Researcher: An aspartate set among leucines and isoleucines marks this site on the pentacotripeptide-repeat region of a PRORP domain-containing protein from Pentapetalae.

The target is: MSAVKSVSSFRLASLLRCENDPSAAIKLFRNPDPEPTNPKKPFDYSLLCYDLIITKLGKSKMFDELDQVLLQLKTDTRIAPMEIIFCNVINFYGRGSLPSRALLLFDEMLQYRCEPTLKSVNSLLSALIKCGAFDKTREVLSSIE

The starting minibinder is: EYISKEDYEEAEREYFKKKSEVFDELLALEDSDDFDASLDLLYDELEKAAFGKLDEKAKKKKEKQ

Backbone model:
């Protein structure tokens, strides 16, 4: 048995970049260091690792797994995620015909330590229009006033 | 000659910078029959722009062994 070095966040990112099967990718993401040197210390996920797995899950329409990763991100107080991550997820929800999940995520962005801007509003409007959720679209437009 | 922590951190910064720049193009693909293919091309371009130098260094390190 070879000696196993601790998996760092950049090594996890490299493994995720090379993994084309989203089911395998989520397994890698969930168990990034199977033999930790200090088991009480949680793995220090980078924002890049989060975005890579989120993107793979969103493109594959694996939304339940995506929501679980988002919940982990929400509680990972070391990270203030960039807005673009949420813009992309909102777009994935819109393409998946999940307008209620898109709206919920937009409403929760501050709980992730991320302040929405017009970029997020535009992403939400685009997702809602794509889903034909025009009542929700009008509600969002009214609240911008 | 080595892939440093700073090299990875720069690639991460470039990744998110490029992702933000191409997001408007992503939204503009909304009614294309070729959306999945166009999305893959945008992400391939993003990955090359952000990680191209890092991948080149990794290849050169492997060749020197």

How do they meet?

Modeller: Every structure and binding outcome here is computed, not measured. That aspartate, target Asp51, pairs with Tyr15 and Lys19 on the binder's first helix, whose Phe16 and Phe23 cover nearby hydrophobic surface. The second helix faces target Arg17, Lys59 and Arg95. Each round changes the binder and is compared with the parent, the best design so far.

Researcher: What happens with Glu12→Arg and Phe16→Tyr, in the first helix?

Modeller: The variant comes out far behind in the prediction, with no reliable placement. Glu12 hydrogen-bonds to the backbone of target Leu48, and Phe16 lies against target Leu47, Met82 and Ile85. Reversing the charge may break that bond, or the added hydroxyl may fit poorly.

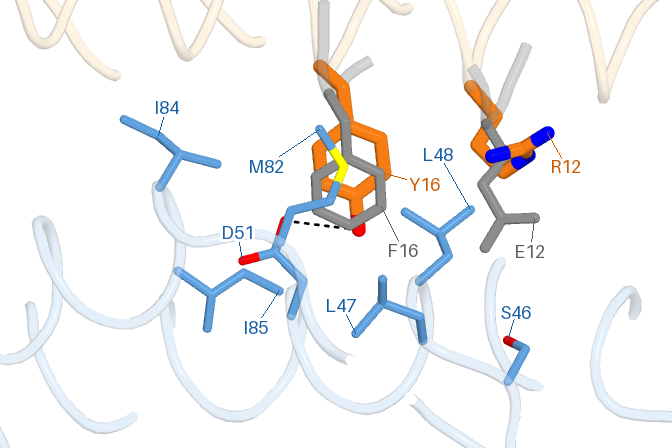
Phe16→Tyr and Glu12→Arg near target Leu47, Leu48 and Asp51, with old side chains gray, new ones orange and target residues blue. Dashes in these pictures mark polar contacts in a single prediction; the text goes by what most predictions agree on, which may be fewer bonds.

Researcher: And Glu47→Lys with Phe51→Met, in the second?

Modeller: That falls far behind, without a trustworthy pose. In the parent, Glu47 forms a salt bridge with target Arg17, while Phe51 rests on that arginine and target Leu48. Charge repulsion and loss of the ring are both plausible causes.

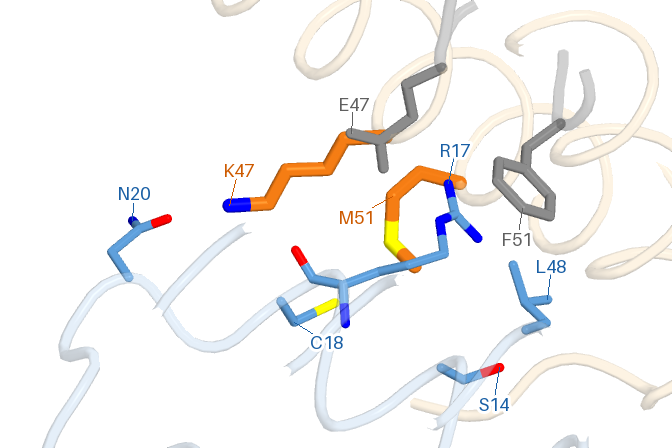
Phe51→Met and Glu47→Lys, laid onto the parent's pose, near target Arg17 and Leu48.

Researcher: How about Phe23→Met and Leu27→Ser?

Modeller: They come out behind. Phe23 spans target Ile84, Cys87, Asn88 and Ser123, of which methionine keeps Ile84 and Asn88. Ser27 gives up leucine's faint contacts, and binder Lys19 loses its hydrogen bond to target Thr55. This end of the first helix probably benefits from broad hydrophobic coverage.

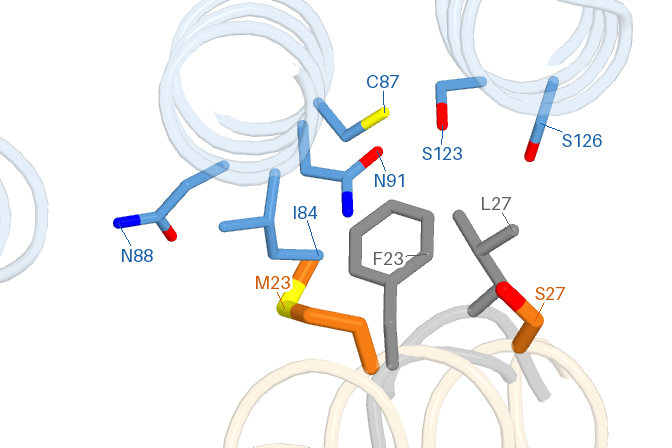
Phe23→Met and Leu27→Ser near target Ile84, Cys87, Asn88 and Ser123.

Researcher: What do Ser4→Asp and Phe16→Leu do?

Modeller: They come out ahead in the prediction and make the new parent. Position 4 has no steady contact either way. Leu16 keeps target Leu47, Asp51 and Met82 but releases Leu48 and Ile85. The pose shifts: binder Lys5, Ser20 and Asp24 reach target Ser6, Ile84 and Lys119 respectively, while Tyr15 and Lys19 shed some contacts. The smaller side chain may let the helix settle differently, though its effect isn't isolated.

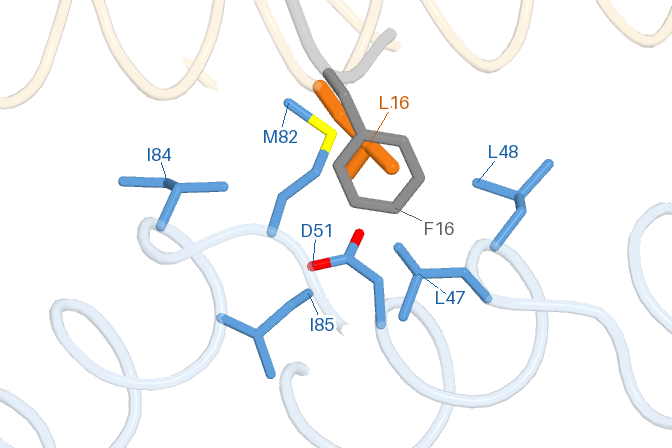
Phe16→Leu near target Leu47, Asp51 and Met82.

Researcher: Where do Tyr8→Phe and Leu54→Met land?

Modeller: About level, so the parent stays. Either ring at position 8 lies against target Phe10 and Leu48, suggesting the hydroxyl is dispensable at this stage. Met54 meets Phe10 more fully than leucine, while binder Lys5 leaves target Ser6.

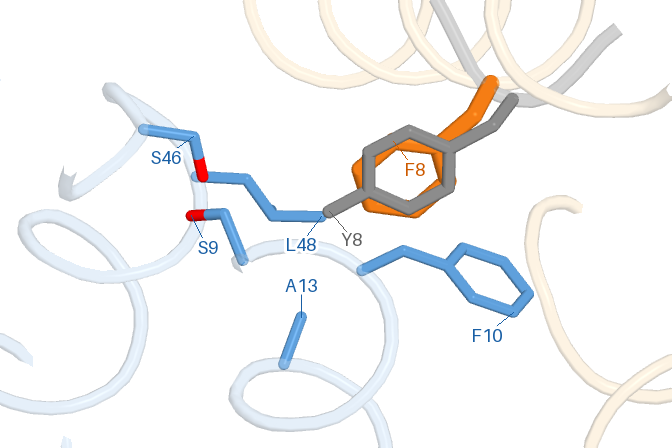
Tyr8→Phe near target Phe10 and Leu48.

Researcher: What about Tyr8→Glu with Phe51→His?

Modeller: This round ends behind. Glu8 gains a hydrogen bond to target Ser9, and His51 one to target Arg17, but both let go of target Leu48. Binder Asp55 also loses its salt bridge to Arg17. The polar bonds seem a poor trade for hydrophobic packing.

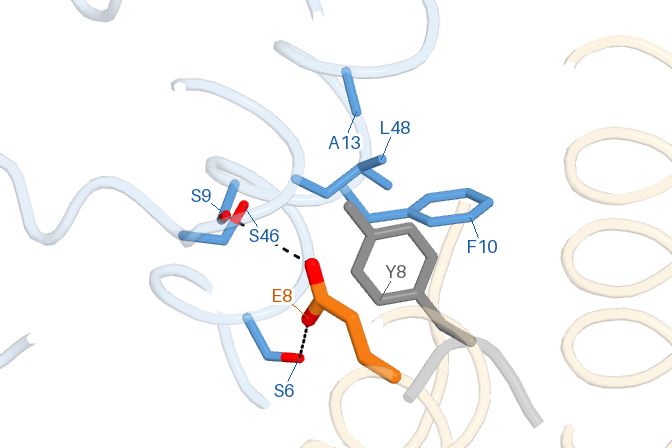
Tyr8→Glu near target Ser9, Phe10 and Leu48.

Researcher: And Glu1→Gln with Tyr43→Ser?

Modeller: The prediction puts them far behind. Tyr43 leans on target Asn88 and hydrogen-bonds to it, and serine appears too short for either role. Position 1 loses only a glancing contact with target Val7. Despite gains elsewhere, the first helix also loses touch with target Lys119, Asn122 and Ser123.

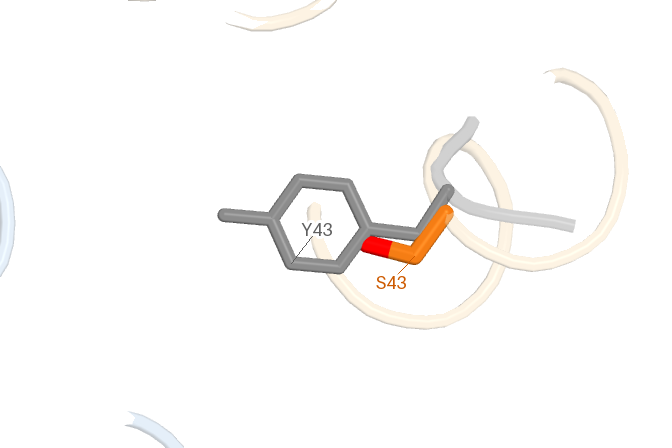
Tyr43→Ser, with the parent laid onto the new pose and no target residue close enough to draw.

Researcher: How do Lys5→Glu and Arg13→Lys fare?

Modeller: They roughly tie with the parent and aren't kept. Position 5 swaps target Ser6 for Phe10, apparently an even exchange, and position 13 has no steady partner before or after.

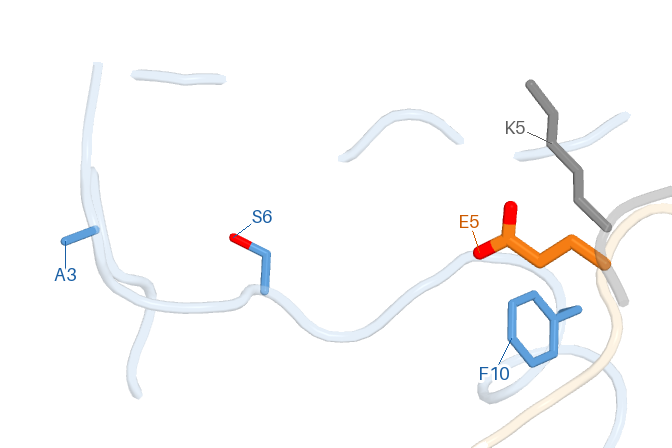
Lys5→Glu near target Ser6 and Phe10.

Researcher: What follows from Lys17→Tyr and Glu47→Asp?

Modeller: The design drops far behind. Binder position 17 only grazes target Met82 either way. Asp47 makes a salt bridge with target Arg17, where glutamate simply rests against it. Other contacts appear, but binder Asp24 and Leu27 lose target Lys119 and Asn122. The shorter acid may pull the binder into a less favorable position.

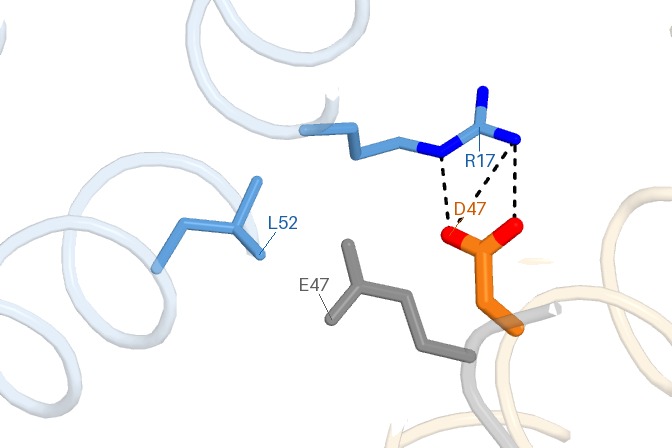
Glu47→Asp near target Arg17 and Leu52.

Researcher: And from Glu1→Arg and Asp55→Glu?

Modeller: This pair comes out ahead, and both carry forward. Arg1 settles against target Val7, which glutamate only brushes, and Glu55 preserves the salt bridge to target Arg17. Binder Tyr8 gains contact with target Ser9 and a hydrogen bond to target Ser46. Better seating of the amino-terminal end may explain the gain.

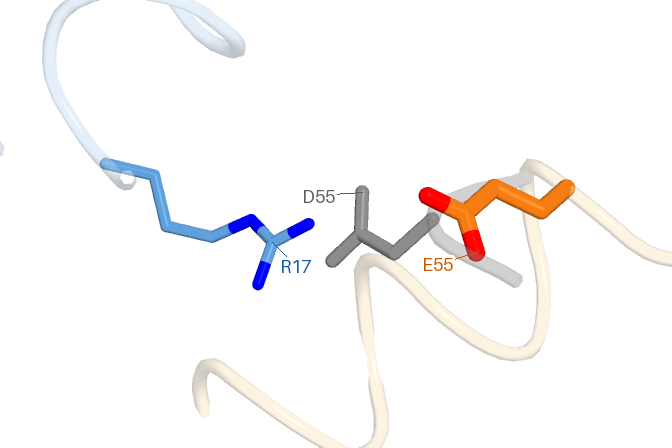
Asp55→Glu near target Arg17, with the parent laid onto the new pose.

Researcher: What about Tyr2→Asp and Asp24→Ser?

Modeller: They move ahead in the prediction, giving a new parent. Asp2 skims target Val7, where tyrosine has no steady contact, and Ser24 gives up a salt bridge to target Lys119. Binder Arg1 and Phe51 lose target Val7 and Phe10 respectively. These contacts don't explain the improvement.

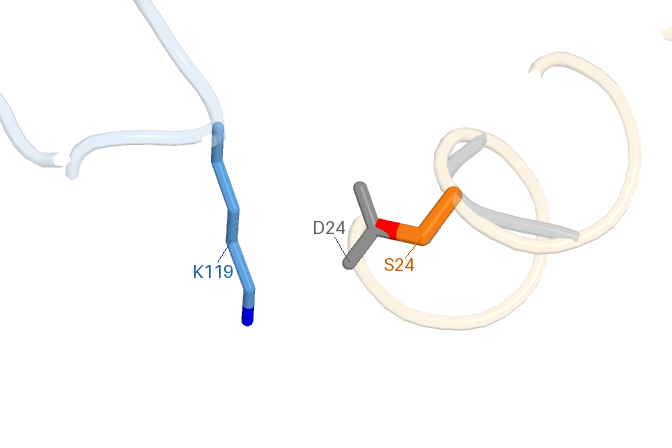
Asp24→Ser near target Lys119.

Researcher: How does Glu10→Arg with Asp33→Glu compare?

Modeller: It comes out behind. Neither position steadily touches the target, before or after. Binder Glu47 and Glu55 gain salt bridges to target Arg17 in this comparison, but Phe51 slips off target Ala13 and Leu52, so the cost is presumably indirect.

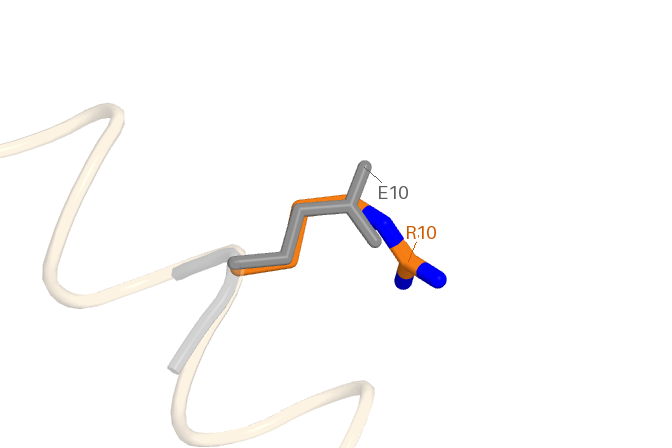
Glu10→Arg, with no target residue close enough to draw.

Researcher: And Ser20→Arg with Leu39→Ile?

Modeller: Far behind, with no dependable binding arrangement. Ser20 sits against target Ile84 and hydrogen-bonds to target Lys119, so arginine could bring crowding and repulsion. Leu39 only skirts target Asn88, Asn91 and Arg95, though isoleucine's branching near the backbone might disturb the second helix.

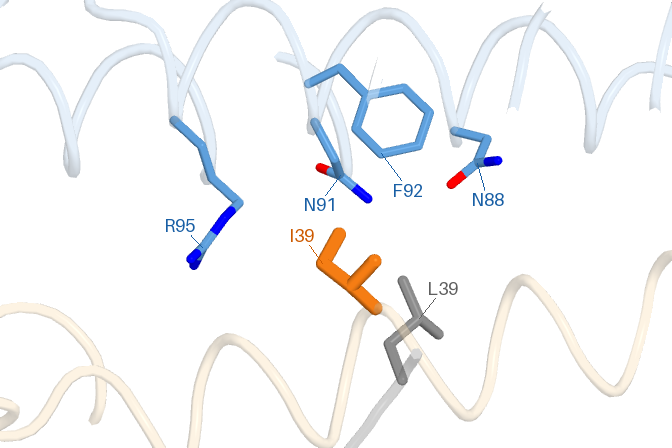
Leu39→Ile near target Asn88, Asn91 and Arg95.

Researcher: What of Ser20→Ala with Lys53→Glu?

Modeller: The prediction is essentially unchanged, and the parent stands. Ala20 keeps target Ile84 without the bond to Lys119, while position 53 stays off the interface. Small size seems more important at position 20 than the hydroxyl.

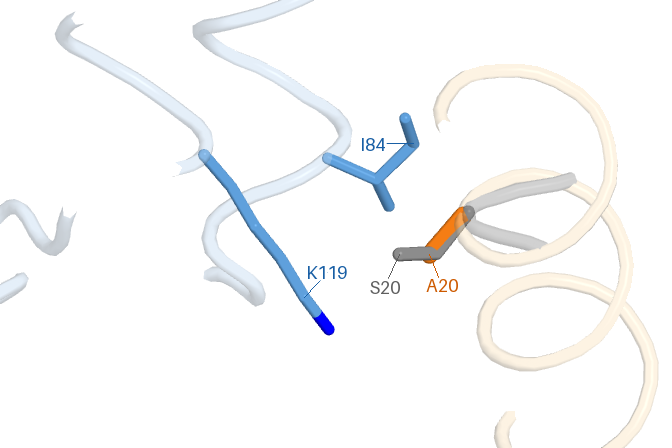
Ser20→Ala near target Ile84 and Lys119.

Researcher: What happens with Lys18→Ala and Ser32→Met?

Modeller: They finish about even and aren't adopted. Neither position holds a target contact in either form. Binder Glu47 gains a salt bridge to target Arg17, with no evident benefit.

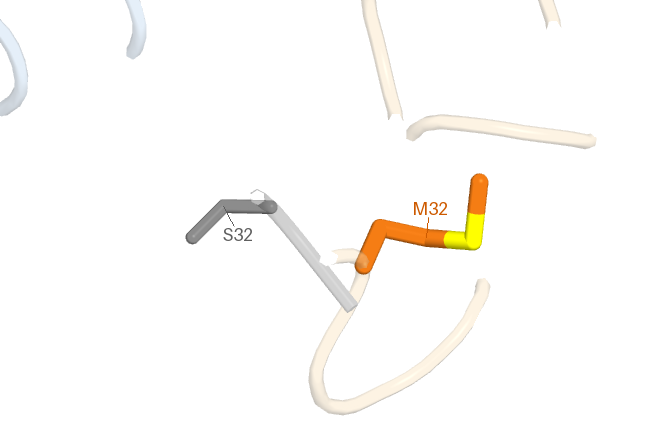
Ser32→Met, with no target residue near enough to show.

Researcher: And with Arg13→Ile and Phe23→Asn?

Modeller: That variant lands far behind and can't be placed with confidence. Arg13 merely brushes target Met82, whereas Phe23 covers target Ile84, Cys87, Asn91 and Ser123. Losing the ring is the likelier cause, consistent with the Met23 round, although neither round changes it alone.

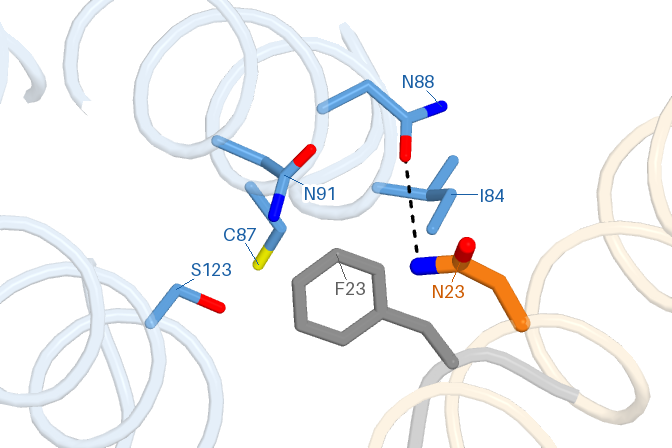
Phe23→Asn near target Ile84, Cys87, Asn91 and Ser123.

Researcher: How about Glu12→Trp and Leu16→His?

Modeller: They trail far behind, leaving the pose uncertain. Glu12 hydrogen-bonds to the backbone of target Leu47 and Leu48, and tryptophan can't accept bonds as a carboxylate does. Histidine brings polarity where Leu16 meets target Leu47, Met82 and Ile84. Either could be responsible.

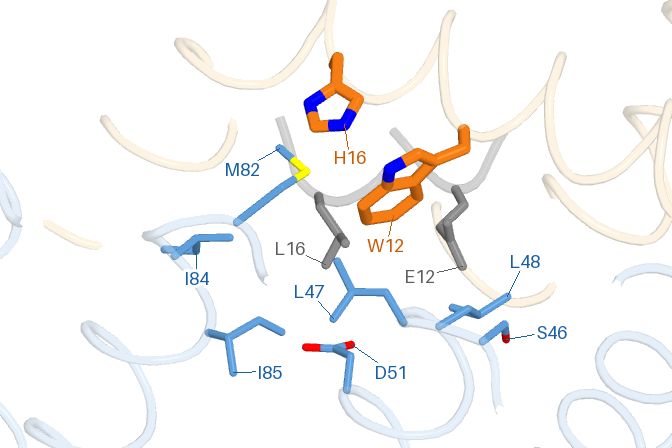
Glu12→Trp and Leu16→His, laid onto the parent's pose, near target Leu47, Leu48 and Met82.

Researcher: Where do Arg1→Glu and Tyr43→Leu come out?

Modeller: Far behind the parent. Arg1 now lies against target Phe10, which glutamate hardly reaches. Leu43 loses tyrosine's packing and hydrogen bond with target Asn88. Taken with Ser43, this suggests that neither a hydroxyl nor hydrophobicity suffices without tyrosine's reach.

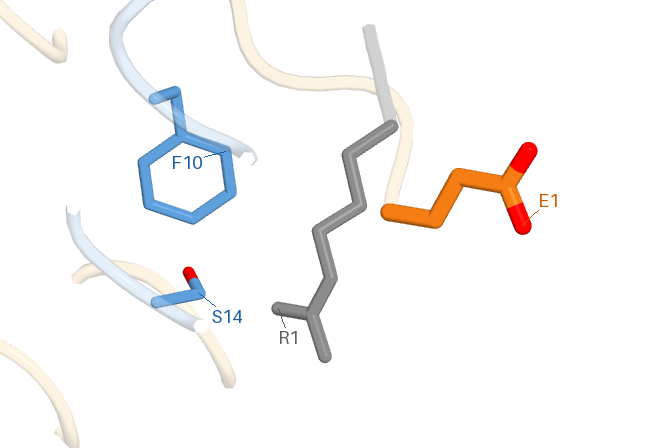
Arg1→Glu near target Phe10 and Ser14.

Researcher: And Arg13→Gln with Leu16→Glu?

Modeller: The prediction leaves them far behind, with no convincing pose. Arg13 has only its marginal contact with target Met82 to lose. Glu16 would put a negative charge in leucine's hydrophobic seat beside target Asp51, probably incurring both repulsion and the cost of shedding water.

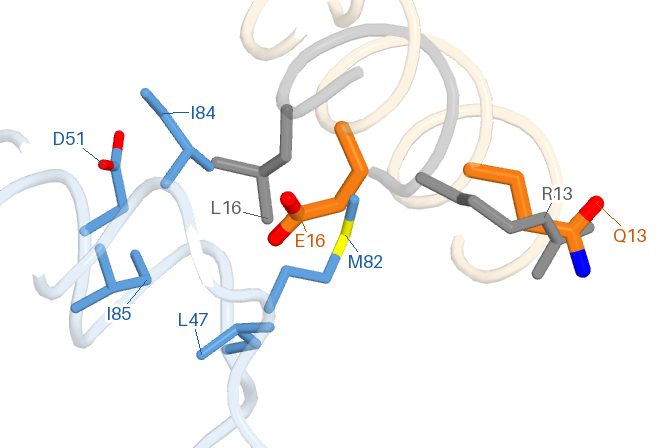
Leu16→Glu and Arg13→Gln, laid onto the parent's pose, near target Leu47, Asp51 and Met82.

Researcher: Which design is best overall?

Modeller: The one carrying Glu1→Arg, Tyr2→Asp, Ser4→Asp, Phe16→Leu, Asp24→Ser and Asp55→Glu. It comes out far ahead of the start, with a confidently predicted interface.

Its sequence is: RDIDKEDYEEAEREYLKKKSEVFSELLALEDSDDFDASLDLLYDELEKAAFGKLEEKAKKKKEKQ

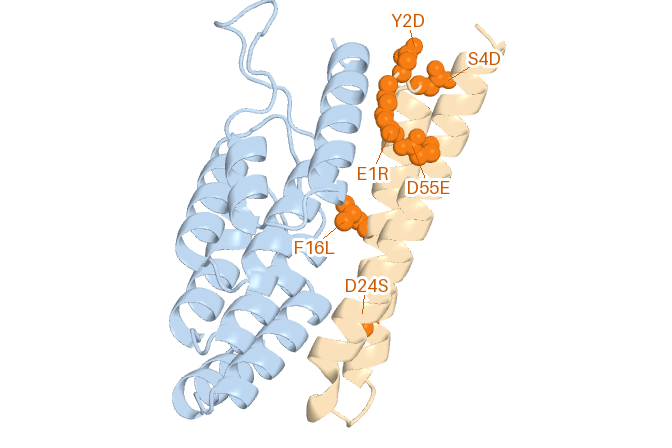
The final complex, with the target pale blue, the binder pale orange and side chains that differ from the start as orange spheres.

Researcher: So what does this target want from a binder?

Modeller: Because the changes come in pairs, individual preferences are inferences. On the first helix, the predictions favor an aromatic ring at position 8 against target Phe10 and Leu48, and glutamate at 12 for the backbone of target Leu47 and Leu48. They favor leucine at 16, a small residue at 20 and phenylalanine at 23 along the patch around target Ile84. Binder Tyr15 and Lys19 partner target Asp51, though neither is varied.

On the second helix, they favor tyrosine at 43 reaching target Asn88, with glutamate at 47 and phenylalanine at 51 beside target Arg17 and Leu52. Binder Asp36, Asp40 and Asp44, also unvaried, complement the basic patch of target Lys59, Arg95 and Lys130.

The predictions disfavor polar or charged residues at 16, bulky replacements at 12 or 20, and trading the hydrophobic rings for smaller or more polar groups. An extra salt bridge or hydrogen bond doesn't reliably improve predicted binding, especially when packing is lost with it.